# Designing a minibinder against antirepressor protein Cro

The target is antirepressor protein Cro from Escherichia coli.

Target sequence: MNDHVKKRVAGKFSQRELAMLMSTKQQSVSRWFNSKFPASRVLHLCQLMQWEVTPHELRPDIYPNPTDGLPCGNKCMSNESLAVNNDIHS

Starting binder, the first reference: SGSDEELAEKLYEIGDKYAEKILKVAEAKGEKSKLPKLMEKITELVHKYIKKKDPKGLEKDLEKLLEAFKQ

This is the structural model for those sequences.
């Protein structure tokens, strides 16, 4: 995981909290932070982060464009410089 | 419960295995632009089979997805 992304995720959740929210062990979360984030959990973490971290930021090899994997197909946040949380509920 | 957590983790690991296979095929074919939609489908299948508690069904459907993409 990129250090910039790590800081944002760690600012919102502890590793213990993430393990509980993602139904896994804290050891697994620790591994995710220190290596490649698992492809099948990318969208779930983005939802928990209220899309403040995007799929592109987590796995740019799978999501090469900045808007790839976002819940709105027409890039709902394009009119603002920052993401609007109220438009992305899950 | 511990058994439900282990089952869910197994299903996510199956999803990850097929995601990496599909990534390699997409790189070889020069079709990486298709990866986000394929990952959306993989994630949907993982969550579907977590609810069903059916790892064999997940593998079967993911194998179909992989083979269809290889075409």
């Amino acid at each position: 995981m990129n250090d910039h992304v790590k800081k944002r995720v760690a600012g919102k959740f502890s590793q213990r909290e993430l393990a509980m929210l993602m139904s896994t062990k804290q050891q697994s979360v620790s591994r995710w932070f220190n290596s490649k984030f698992p492809a099948s959990r990318v969208l779930h973490l983005c939802q928990l982060m209220q899309w403040e971290v995007t799929p592109h930021e987590l796995r740019p090899d799978i999501y090469p464009n900045p808007t790839d994997g976002l819940p709105c197909g027409n890039k709902c946040m394009s009119n603002e410089s920052l993401a609007v949380n109220n438009d992305i509920h899950s | 419960s511990g058994s439900d957590e282990e089952l869910a983790e197994k299903l996510y690991e199956i999803g990850d295995k097929y995601a990496e296979k599909i990534l390699k095929v997409a790189e070889a074919k020069g079709e990486k632009s298709k990866l986000p939609k394929l990952m959306e489908k993989i994630t949907e299948l993982v969550h579907k089979y977590i609810k069903k508690k059916d790892p064999k069904g997940l593998e079967k459907d993911l194998e179909k997805l992989l083979e269809a993409f290889k075409q």

All structures and outcomes here are computed predictions, with no experimental confirmation.

## 1. P36K

Problem: Classify P36K, in binder helix 2, by its predicted effect on affinity.

Solution: Affinity-reducing. Proline rests against target Y63 and D68. Lysine still touches Y63 and forms a salt bridge with D68, but binder M39 loses target Y63, and binder D16 loses its hydrogen bond to the target A39 backbone. The new charge pair apparently cannot compensate.

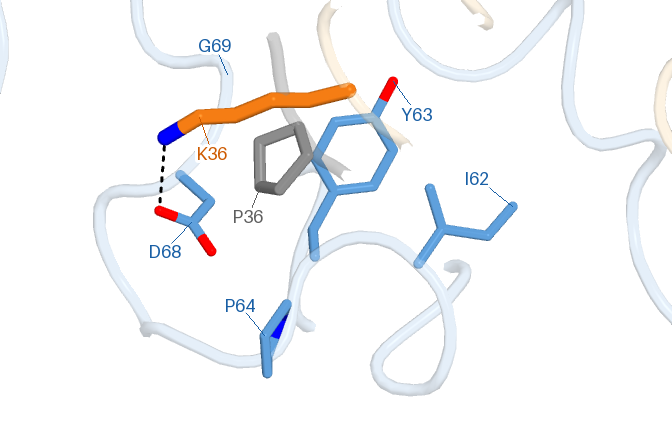
P36K, with the old side chain in gray, the new in orange, and target residues including Y63 and D68 in blue. Each close-up shows one of several predicted models, with close polar atoms joined by dashes; the text goes by what most predictions agree on, which may be fewer bonds.

## 2. D16N and P36F

Problem: Characterise the predicted binding outcome of D16N in helix 1 together with P36F.

Solution: Impaired binding. Aspartate hydrogen-bonds to the target A39 backbone and to both backbone and side chain of S40; asparagine loses the side-chain bond. Phenylalanine keeps proline's partners, but binder M39 loses target A39. Either change could be responsible.

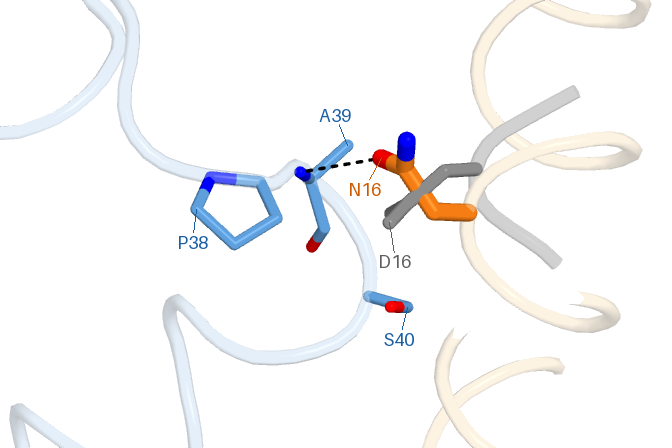
D16N beside target P38, A39 and S40.

## 3. P36L

Problem: Is P36L predicted to make the binder less effective?

Solution: Yes, less effective. Leucine still meets target Y63 and D68, but binder L35 loses target I62 and binder M39 loses target A39. Proline's compact ring probably lets these neighbours sit closer.

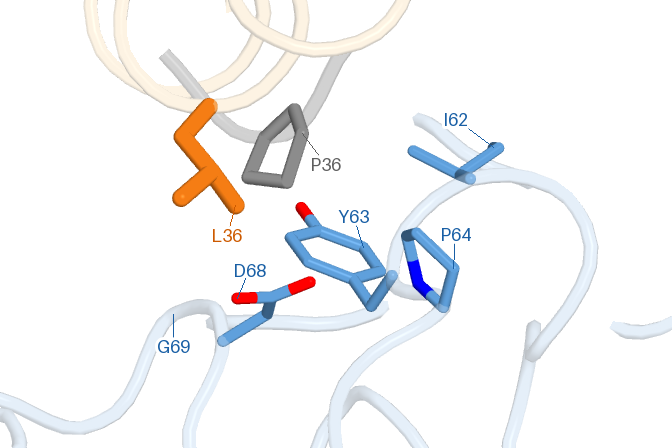
P36L near target Y63 and D68.

## 4. E5M

Problem: Classify the expected effect on affinity of E5M, early in helix 1.

Solution: Affinity-enhancing. Glutamate only grazes target S23 and T24, whereas methionine settles against both. An uncharged side chain is plausibly easier to bury there. This variant becomes the reference.

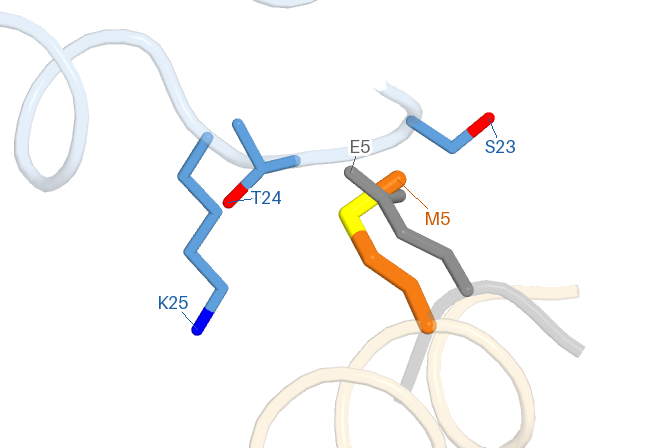
E5M beside target S23, T24 and K25.

## 5. Y12H and I22M

Problem: What binding outcome is predicted for Y12H with I22M, both in helix 1?

Solution: Improved binding. Like tyrosine, histidine lies against target R41, and it also hydrogen-bonds to S40. Binder position 22 has no lasting target contact before or after. Histidine is the likelier contributor, though this variant cannot separate the two. Both changes join the reference.

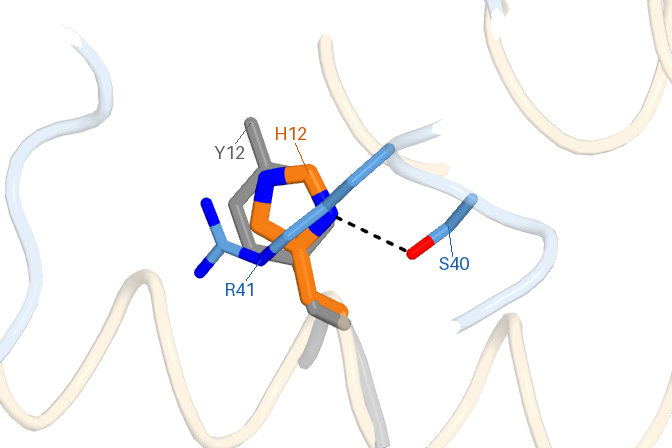
Y12H beside target S40 and R41.

## 6. H12F

Problem: Does H12F weaken predicted binding?

Solution: Yes. Phenylalanine keeps the contact with target R41 and a backbone hydrogen bond with S40, but its nonpolar ring cannot make histidine's side-chain bond to S40. That suggests a well-placed polar atom is useful here.

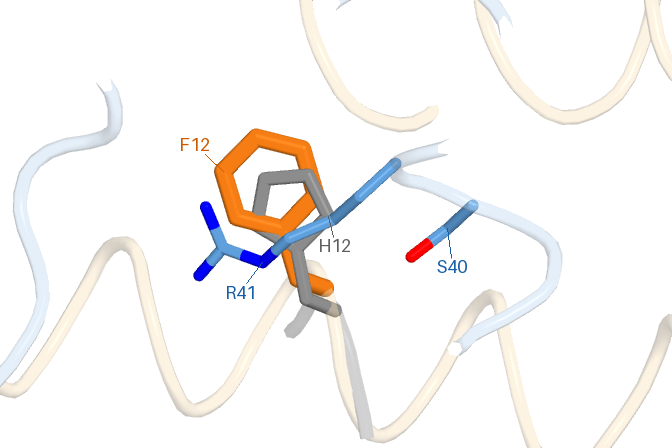
H12F beside target S40 and R41.

## 7. M39K

Problem: Classify M39K, in helix 2, by its modelled effect on affinity.

Solution: Strongly affinity-reducing. Methionine nestles among target A39, I62 and Y63. Lysine keeps these partners, reaches S40, and hydrogen-bonds to Y63 and the A39 backbone. Burying a charge in this largely hydrophobic patch probably costs more than the bonds return.

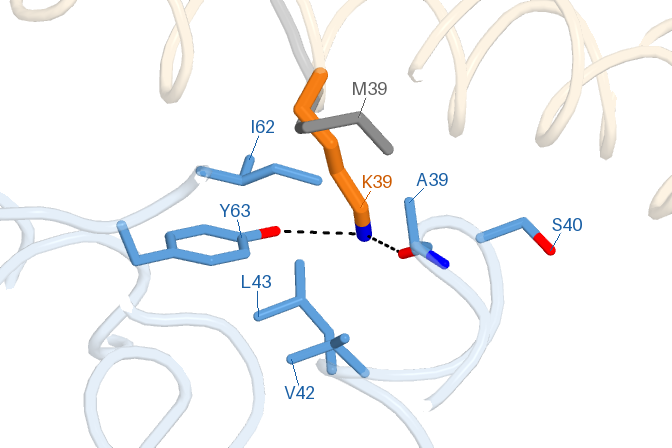
M39K among target residues including A39, I62 and Y63.

## 8. L35A and P36R

Problem: Characterise predicted binding after the adjacent changes L35A and P36R.

Solution: Greatly impaired. Alanine is too short to retain leucine's close contact with target I62. Arginine loses target P64, which proline touches in the current reference, and binder M39 loses target Y63. The hydrophobic cluster seems to loosen, but neither change is isolated.

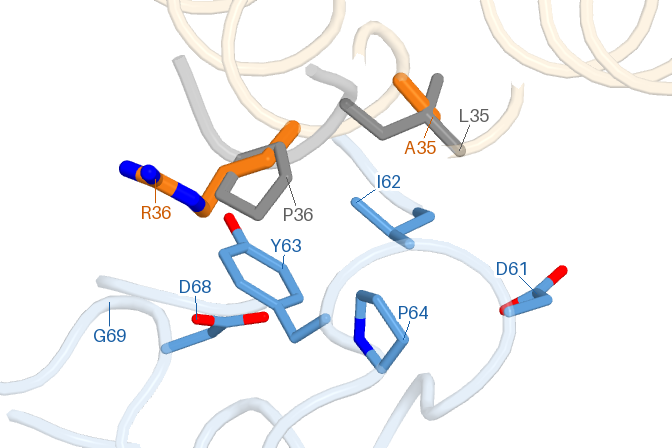
L35A and P36R near target I62, Y63, P64 and D68.

## 9. T43N

Problem: Is T43N, in helix 2, expected to make the binder less effective?

Solution: No, more effective. Threonine only brushes target S40, and asparagine brushes S40 and L43, while binder H12 loses its backbone hydrogen bond with target S40. These contacts do not explain the gain. The change enters the reference.

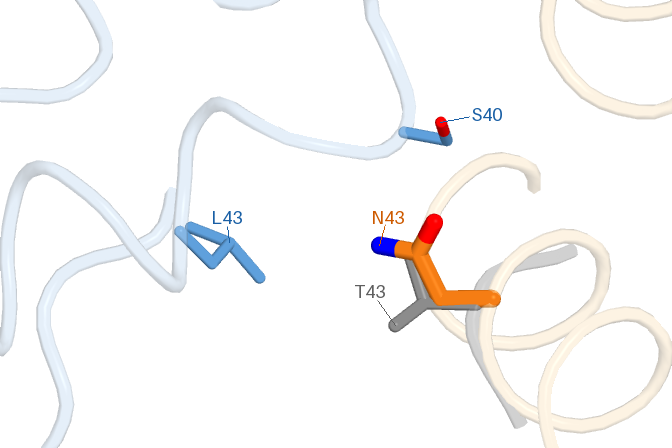
T43N near target S40 and L43.

## 10. E6K and M39L

Problem: Classify the predicted effect on affinity of E6K in helix 1 combined with M39L.

Solution: Strongly affinity-reducing. Lysine gives up glutamate's faint contact with target K25. Leucine keeps target A39 and I62 but misses Y63. The binder repositions, gaining salt bridges to target K25 and R41 while its M5 leaves target S23 and T24. Leucine's shorter reach is a plausible but unproven cause.

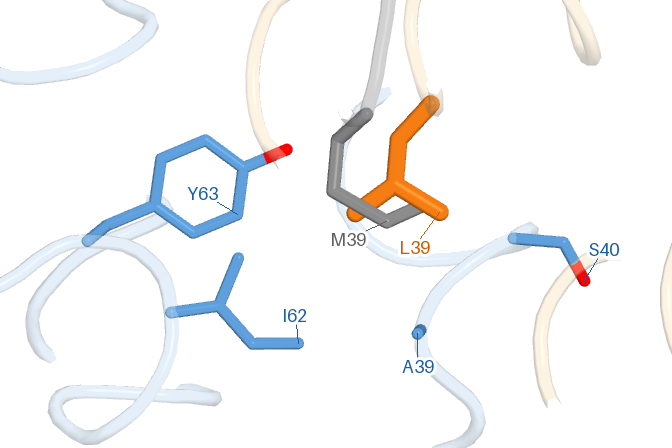
M39L near target A39, S40, I62 and Y63.

## 11. D16V

Problem: Characterise the computed binding outcome of D16V.

Solution: Essentially unchanged. Valine keeps aspartate's contact with target P38, but of the hydrogen bonds only a backbone one with S40 remains. The binder moves: its E20 loses salt bridges to target K36 and R59, while its E9 pairs with target K25 and its A19 meets target S40. The gains may offset the losses. The reference keeps D16.

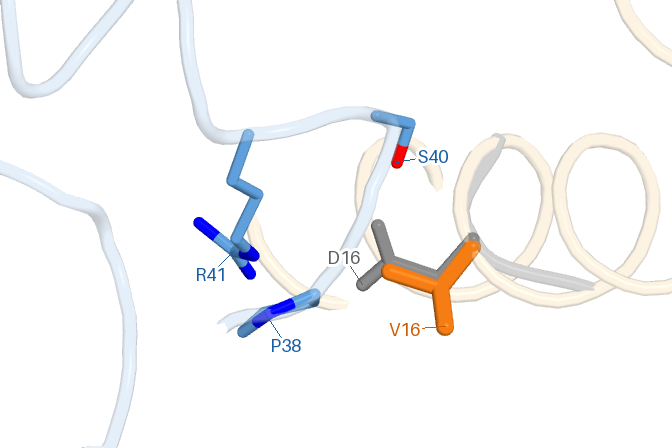
D16V near target P38, S40 and R41, with the old binder overlaid on the new pose.

## 12. L23Y

Problem: Does L23Y, in helix 1, reduce predicted binding?

Solution: Yes, sharply. Leucine leans on target D61; tyrosine hydrogen-bonds to it and reaches I62. However, the binder shifts, its M5 and E9 lose a contact and a hydrogen bond respectively with target T24, and its H12 loses the bond to target S40. The ring may be too bulky for the reference arrangement.

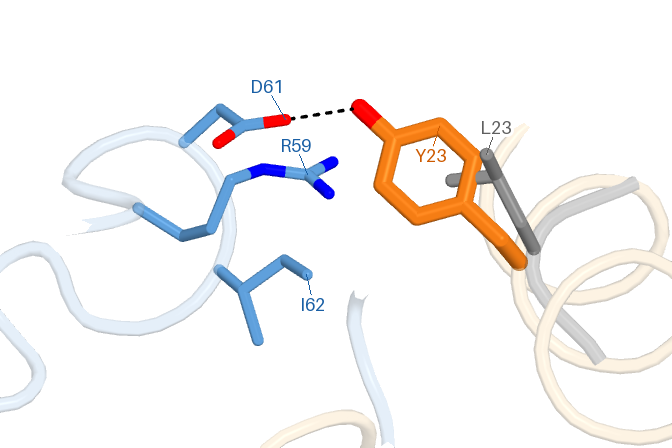
L23Y near target R59, D61 and I62, with the old binder overlaid on the new pose.

## 13. E6R

Problem: Classify E6R by its expected effect on affinity.

Solution: Roughly neutral, and the reference keeps E6. Glutamate only skims target K25, and arginine makes no persistent contact. A positive charge seems tolerated here, which points toward M39L as the trouble in variant 10.

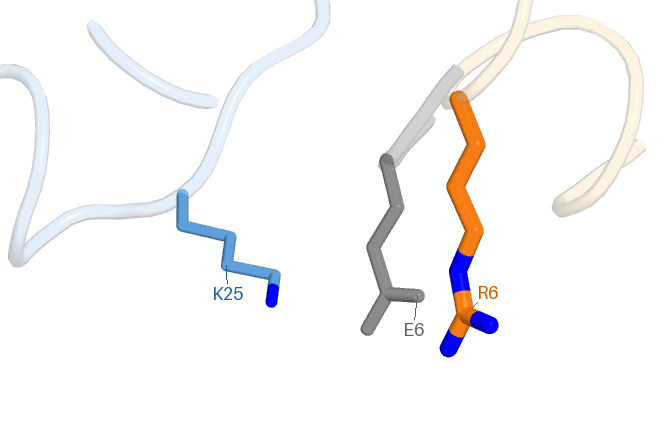
E6R near target K25.

## 14. N43D

Problem: What does N43D do to predicted binding?

Solution: It impairs binding. Aspartate makes only glancing contact, with target S40 and H44 in place of S40 and L43. The binder slides, gaining salt bridges to target K25 and R41 but losing hydrogen bonds to T24 and S40. As the two side chains are similar in size, charge is the likely cause.

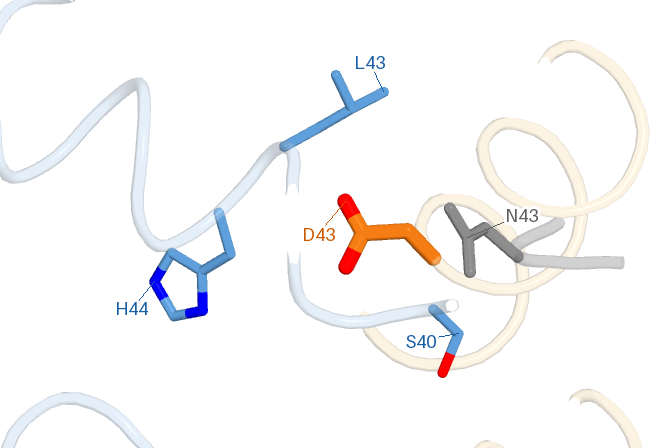
N43D near target S40, L43 and H44.

## 15. E9H and P36R

Problem: Are E9H, in helix 1, and P36R together predicted to make the binder less effective?

Solution: Yes, much less effective. Histidine trades glutamate's hydrogen bonds to target T24 and S28 for contact with S23 and T24 and a bond to the T24 backbone. Arginine forms a salt bridge with target D68 but loses P64. In the altered pose, binder M5 leaves target S23 and T24. Either change may contribute.

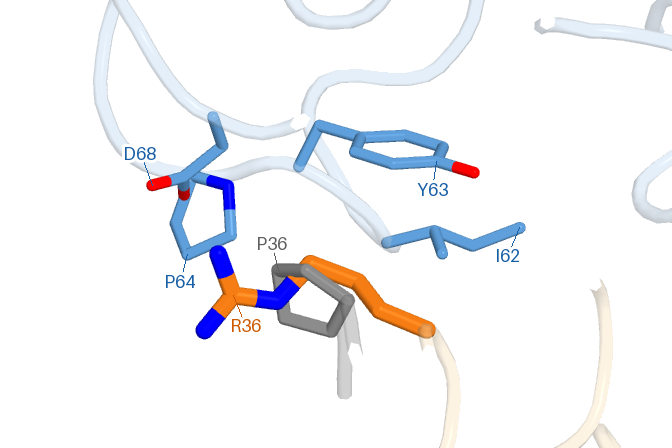
P36R near target I62, Y63, P64 and D68.

## 16. N43M

Problem: Classify N43M by its predicted effect on affinity.

Solution: Affinity-reducing. Methionine presses against target S40, which asparagine only brushes, yet the closer contact does not help. The contacts offer no clear explanation.

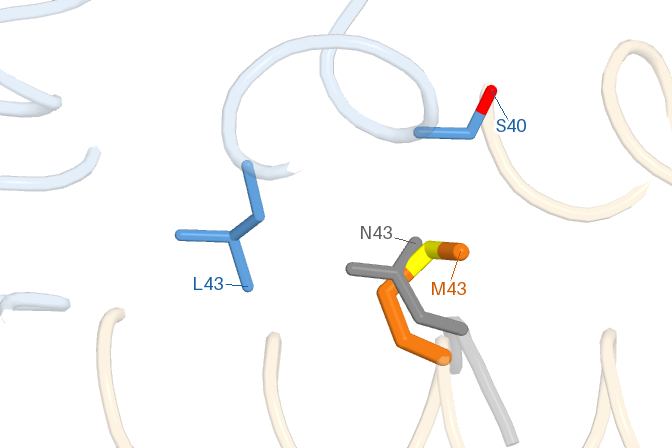
N43M near target S40 and L43.

## What the target wants from a binder

The best design is variant 9, carrying E5M, Y12H, I22M and T43N. It is predicted to bind far better than the start, with a confidently modelled interface.

Final sequence: SGSDMELAEKLHEIGDKYAEKMLKVAEAKGEKSKLPKLMEKINELVHKYIKKKDPKGLEKDLEKLLEAFKQ

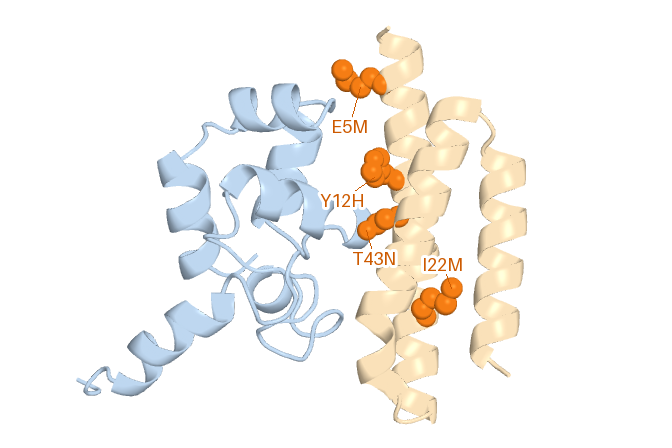
The final complex, with the target in pale blue, the binder in pale orange, and side chains that differ from the start as orange spheres.

In binder helix 2, the predictions favor a snug nonpolar cluster: L35 against target I62, compact P36 against target Y63, P64 and D68, and flexible M39 reaching target A39, I62 and Y63. At the edge, small, neutral asparagine is preferred at binder position 43.

In helix 1, they favor uncharged M5 against target S23 and T24, a hydrogen-bonding ring such as H12 at target S40 and R41, and modestly sized L23 beside target D61. Binder E9, D16 and E20 supply hydrogen bonds and salt bridges, although valine can replace D16 in a shifted pose. Binder position 6 tolerates either charge.

The predictions disfavor lysine at binder position 39, tyrosine at 23 and every replacement tried for P36. An added hydrogen bond or salt bridge seems a poor trade when it disturbs the surrounding fit.